# Substitutions at the interface of a minibinder with MTH_224

A helical phenylalanine of MTH_224, a UPF0058 protein from Methanothermobacter thermautotrophicus, sits among four aliphatic side chains of the 91-residue starting minibinder. All structures here are predicted, and each statement about binding rests on a computed assessment of the interface, not on measurement.

Target sequence: MYKDEMIQLHQFLVYVLKYLENGYDIKDECEEYFSLNISPHHIHRTKAEHKYAIFVLSSAISEILARKEGNNLPPNVVNGLSELARRSRKEVVKMEARLEAK

Starting binder sequence: SVRELFRMILEIIRLMKIALITGSEADKARLMSKLVDLMVVLLKVLREVLREDEQGEEEDYDDEYYDEESYYRKNPDFYKEIDEGLAALNQ

Predicted complex (target, then binder):
């Protein structure tokens, strides 16, 4: 997946989040995403930064949808996206460690 | 596949505008059903993306040739549609 596709996906997920927020408190699900301090408009940020934001945001959205849609969202989707976000964090830590060792 | 994911994204962007304009419960329900379908596809796509990262496959030329103006010219309809939807949400 190219960087332009990552940014498009990131922007779309923000749009979904804003739609779901409509009068609903999403703070708990989105705490990690907000802590990243990245916006899809930050096109100069790296592909890796946008990608990590996408994993975190996708997991948050799946949790919000599960609360809203109940049984309509398969539980393996929520659990799967949560696992991918945790694994993605490990990859970011590994990359940061390599850069610091230089 | 990434192509299928983006086809679904474009459809959902359109459905979001429709649901916001009409306010109808049928349009909102259709949107939510499609979002659930998208999340299933998204899981599959992101699982593959992460698998490539874990295998140590490098992504060459990240950011080194990126021009902001050229980027927005490539994808004007995508960003325009989202900006219009966000404006409608703020009303």
């Amino acid at each position: 997946m190219y960087k332009d596709e990552m940014i498009q996906l990131h922007q779309f997920l923000v749009y979904v989040l804003k739609y779901l927020e409509n009068g609903y408190d999403i703070k708990d699900e989105c705490e990690e995403y907000f802590s990243l301090n990245i916006s899809p408009h930050h096109i100069h940020r790296t592909k890796a930064e946008h990608k990590y934001a996408i994993f975190v945001l996708s997991s948050a959205i799946s949790e919000i949808l599960a609360r809203k849609e109940g049984n309509n969202l398969p539980p393996n989707v929520v659990n799967g996206l949560s696992e991918l976000a945790r694994r993605s964090r490990k990859e970011v830590v590994k990359m940061e460690a390599r850069l610091e060792a230089k | 596949s990434v192509r299928e994911l983006f086809r679904m994204i474009l459809e959902i962007i359109r459905l979001m505008k429709i649901a916001l304009i009409t306010g109808s419960e049928a349009d909102k329900a259709r949107l939510m059903s499609k979002l659930v379908d998208l999340m299933v596809v998204l899981l599959k796509v992101l699982r593959e993306v992460l698998r490539e990262d874990e295998q140590g496959e490098e992504e060459d030329y990240d950011d080194e040739y990126y021009d902001e103006e050229s980027y927005y010219r490539k994808n004007p309809d995508f960003y325009k549609e989202i900006d219009e939807g966000l404006a409608a949400l703020n009303q």

Each mutant is made from, and compared with, the template, meaning the best design so far. Target residues are marked as such, and all others belong to the binder.

## The paired helices and the target's N-terminal region

Mutant 1 combines I12V, M39L and Y71F. In the template, I12 of helix 1 touches target F12, M39 of helix 2 meets target I61, S62 and L65, and Y71 of helix 3 rests on target D4 and I7. Predicted binding is essentially unchanged, and the template stays. V12 keeps its partner, L39 loses target I61 and F71 adds target I43, so these conservative substitutions may be neutral or may offset one another.

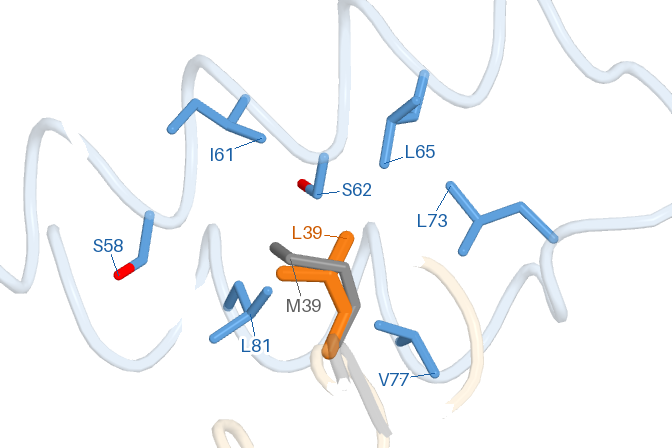
M39L, with the old side chain in gray, the new one in orange and target residues, including I61, S62 and L65, in blue. Each close-up shows one of several predicted models, with close polar atoms joined by dashes; only those that persist from model to model count as bonds in the text.

Mutant 2 carries L5K, replacing a helix 1 leucine that contacts target L9. Predicted binding stays level, and the substitution is dropped. The lysine finds no stable partner and the pose shifts, taking I9 and I12 off target F12. A new salt bridge between R3 and target E5 may compensate.

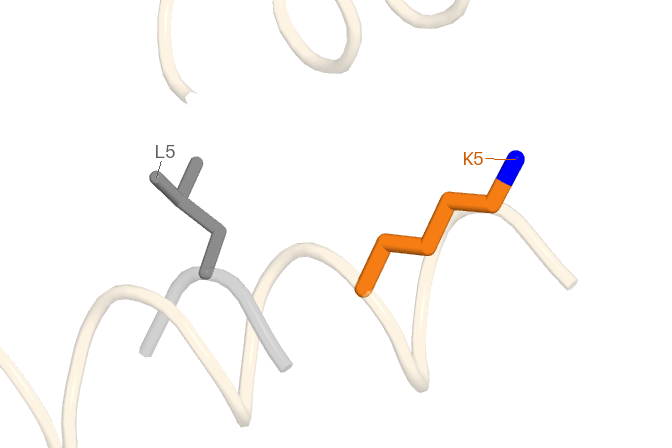
L5K, with the old binder superimposed on the new pose and no target residue near enough to draw.

Mutant 3 brings M16L to helix 1 and V36L and L43H to helix 2. M16 touches target V16, V36 touches target L73, and L43 lies against target V77, G80, L81 and L84. Predicted binding is stronger, and all three enter the template. L16 adds target Y15 and Y19, L36 adds target L65, E69 and N72, and H43 gives up target L84. Broader packing by the two leucines is a plausible cause, although no substitution is tested alone.

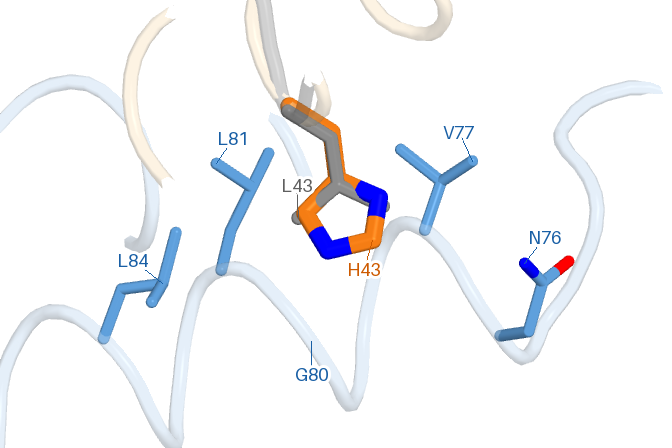
L43H beside target V77, G80, L81 and L84.

Mutant 4, F78Y, adds a hydroxyl to a helix 4 ring that contacts target Q8 and Q11. This makes little difference to predicted binding, so F78 remains. The tyrosine hydrogen-bonds to the backbone of target Q8 but leaves target Q11, perhaps an even exchange.

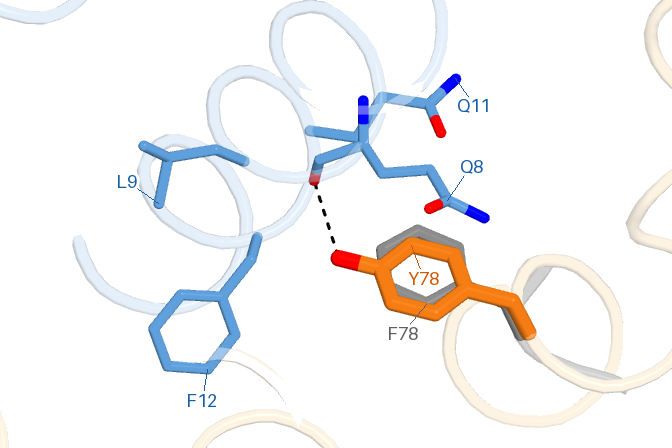
F78Y near target Q8, Q11 and F12.

Mutant 5 pairs I12V with Y71L, where I12 touches target F12 and Y71 now touches target D4, I7 and I43. The pair strengthens predicted binding and is carried forward. Both smaller residues keep their partners, while F78 gains target F12 and Y79 gains target Q8. Reduced bulk may let helix 4 settle against the target. I12V also appears in the neutral mutant 1, which hints at a role for L71 without isolating it.

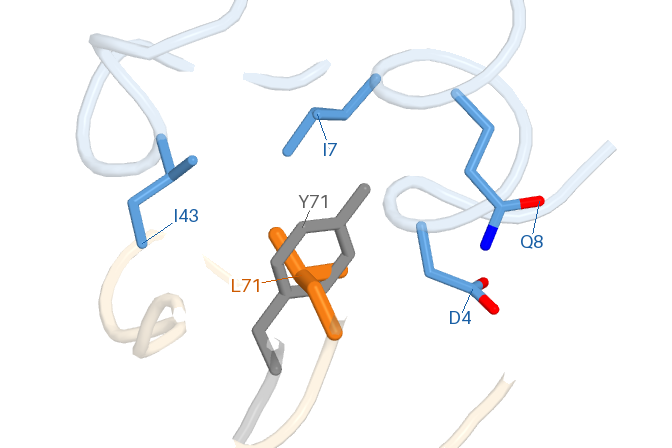
Y71L among target D4, I7, Q8 and I43.

## Helix 2 and its surroundings

Mutant 6 carries L16M, A29R and D67T. L16 contacts target Y15, V16 and Y19, A29 of helix 2 has no lasting target contact, and loop residue D67 grazes target I43. Predicted binding is slightly stronger, making this the template. The new residues have the same contacts as the old, so local packing does not explain the gain. Elsewhere, V40 reaches target V77 and N75 reaches target Q8.

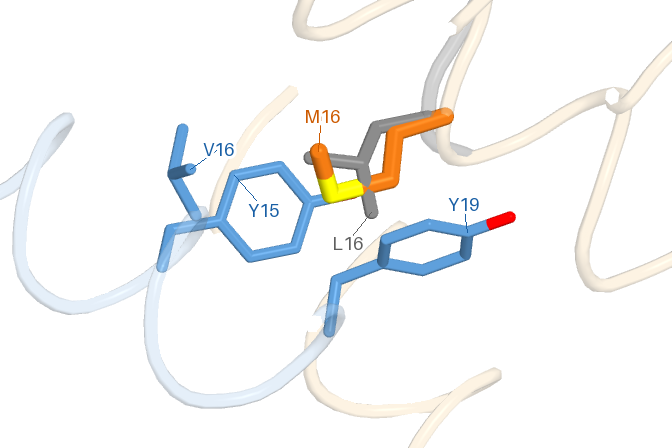
L16M against target Y15, V16 and Y19.

Mutant 7 combines M16I, L36I and Y66L. M16 lies on target Y15, V16 and Y19, L36 on target L65, E69, N72 and L73, and loop residue Y66 on target K3 and D4. With predicted binding about the same, none is kept. I36 loses target L65, but the three positions otherwise hold their partners, suggesting some tolerance of different hydrophobic shapes.

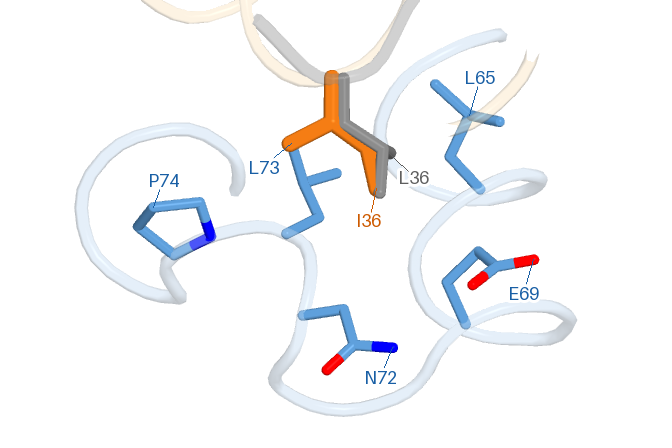
L36I beside target L65, E69, N72 and L73.

Mutant 8 places M32K, M39V and R47Y along helix 2. M32 touches target L65 and E69, M39 touches target I61, S62 and L65, and R47 touches target L84. There is no clear change in predicted binding, and the template stands. K32 only brushes target N71, V39 switches to target L73, and Y47 stays on target L84. The packing of the two methionines therefore seems replaceable, at least in this combination.

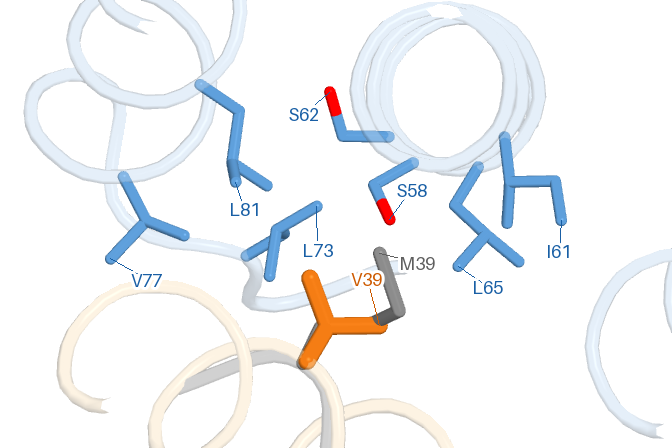
M39V with target I61, S62, L65 and L73.

Mutant 9 carries L50F, D63E and F78T. L50 of helix 2 sits among target F55, L84, R87 and S88, loop residue D63 skims target K3, T46 and K47, and F78 contacts target Q8, Q11 and F12. Predicted binding is far weaker, and the mutant is discarded. F50 keeps the same neighbors and E63 forms a salt bridge with target K47, but T78 makes no lasting contact, and M16 loses target Y15 and V16. Crowding at position 50, loss of the ring at 78, or both could be responsible.

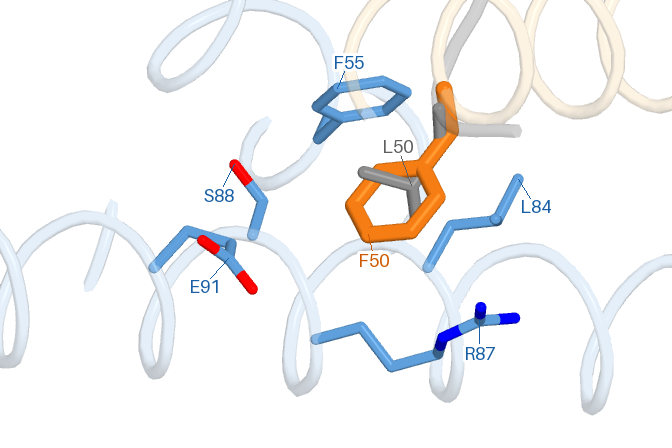
L50F among target F55, L84, R87 and S88.

Mutant 10 combines I9A and K17I in helix 1 with L50Q. I9 rests on target F12, K17 grazes target Y15, and L50 contacts target F55, L84, R87 and S88. The result is much weaker predicted binding, so the template is retained. A9 still touches target F12, and I17 remains marginal. Q50 hydrogen-bonds to target K51 but loses target R87 and S88. Likely costs are a polar amide in a largely nonpolar site and the smaller surface that alanine offers the target's ring.

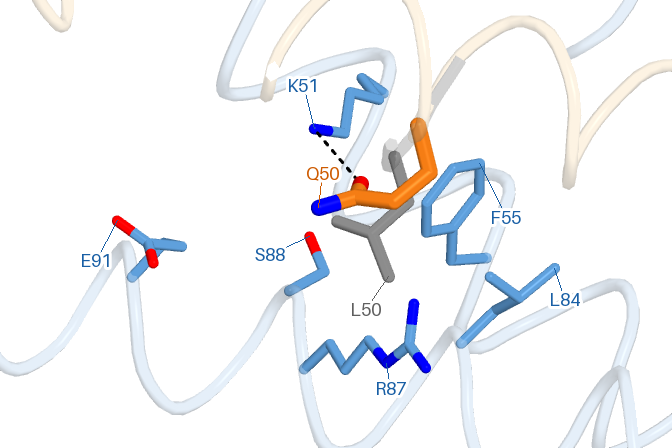
L50Q with target K51, F55, L84, R87 and S88.

## Helix 4 and neighboring contacts

Mutant 11, L86E, replaces a helix 4 leucine that touches target Y15. Predicted binding becomes slightly stronger, and E86 joins the template. The glutamate stays against target Y15 and adds a hydrogen bond to target Q11, while I82 gains target F12. Its methylene groups probably preserve some packing as its carboxylate engages the nearby amide.

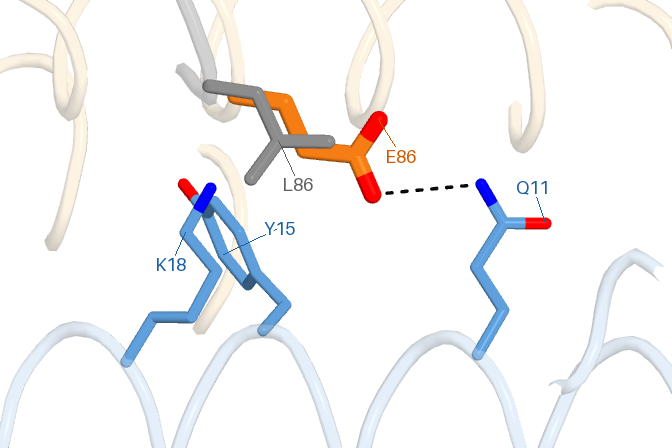
L86E beside target Q11, Y15 and K18.

Mutant 12 carries F6W, E54D and L89F. F6 of helix 1 touches target E5 and Q8, and L89 of helix 4 touches target Y15, K18 and Y19. E54 of helix 2 forms a salt bridge with target R87 and lies against the like-charged target E91. Together the substitutions weaken predicted binding and are set aside. W6 adds target L9, F89 keeps its partners, and D54 retains the salt bridge but stops packing against target E91. V49 also loses target K51 and F55, so the larger rings or the shorter acid may disturb the seating of helix 2.

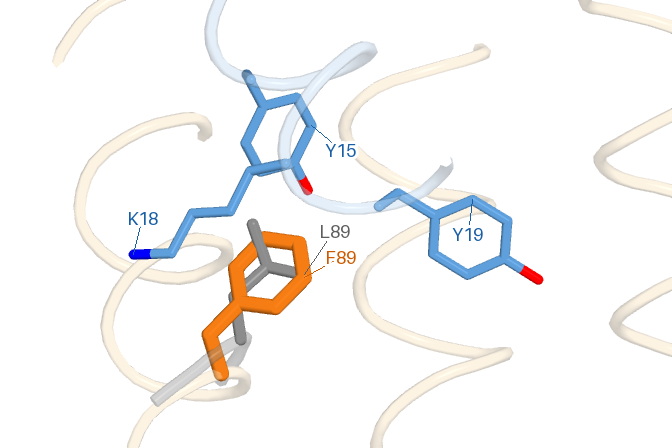
L89F against target Y15, K18 and Y19.

Mutant 13 combines E64Q, L71Y and I82H. Loop residue E64 brushes target K3, L71 contacts target D4, I7 and I43, and I82 of helix 4 contacts target Q11, F12 and Y15. Predicted binding is weaker, leaving the template as it is. Q64 has no stable partner, Y71 adds target Q8 and a hydrogen bond to target Q11, and H82 moves to target P40 and H41, hydrogen-bonding to the latter. The new polar contacts may not repay the loss of isoleucine packing on two aromatic rings, and the added bulk at 71 may also count.

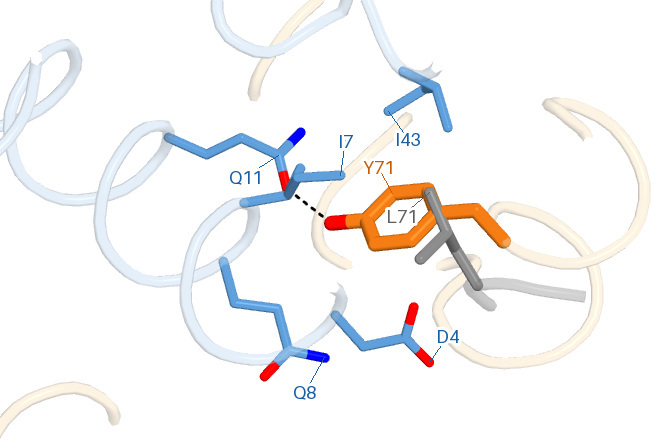
L71Y among target D4, I7, Q8, Q11 and I43.

Mutant 14, E86H, replaces the glutamate that hydrogen-bonds to target Q11 and touches target Y15. Predicted binding holds steady, and E86 stays. Histidine exchanges the hydrogen bond for contact with target K18, while E57 and E59 form salt bridges with target R98. These gains may balance the loss, so the hydrogen bond appears not to be essential.

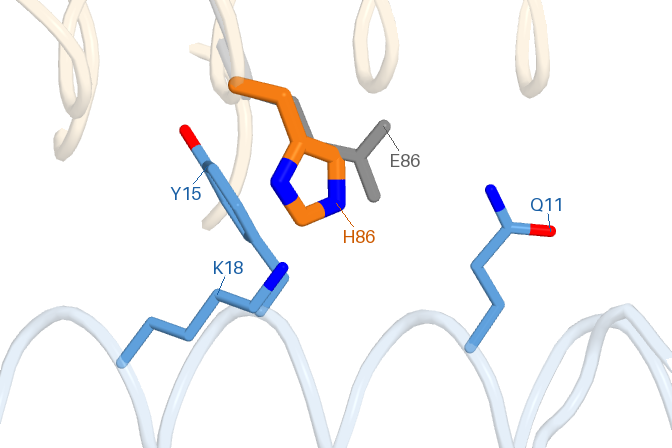
E86H beside target Q11, Y15 and K18.

## The interface as a whole

Mutant 11 is the best design overall, with a confidently modelled interface and far stronger predicted binding than the start. It carries I12V, A29R, V36L, L43H, D67T, Y71L and L86E, with position 16 back at methionine.

Final binder sequence: SVRELFRMILEVIRLMKIALITGSEADKRRLMSKLLDLMVVLHKVLREVLREDEQGEEEDYDDEYYTEESLYRKNPDFYKEIDEGEAALNQ

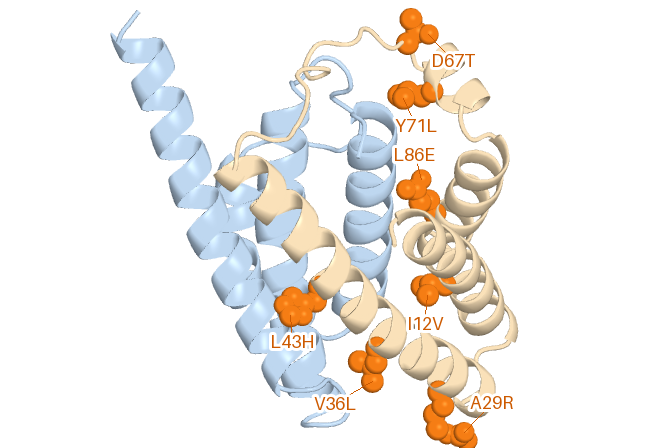
The final complex, with the target in pale blue, the binder in pale orange and side chains that differ from the start as orange spheres.

The predictions favor a binder that covers target F12, Y15, V16 and Y19 with aliphatic side chains, here I9, V12, I13, M16, I82 and L89. They also favor leucine at 36 against target L65 and L73, at 50 between target F55 and L84, and at 71 beside target I7 and I43. An aromatic ring suits position 78 near target Q8, and a polar residue that can still lie on target Y15 suits 86. In the model, acidic D53, E54 and E58 complement the basic target residues K47, K51 and R87.

The changes most worth avoiding are an aromatic or polar residue at 50 and small residues at 9 or 78. Histidine at 82, tyrosine at 71, bulkier residues at 6 and 89, and a shorter acid at 54 are also suspect. Each of these cautions comes from combined substitutions, but together they suggest that an added hydrogen bond or salt bridge does not rescue predicted binding when packing near target F12 or F55 is badly disturbed.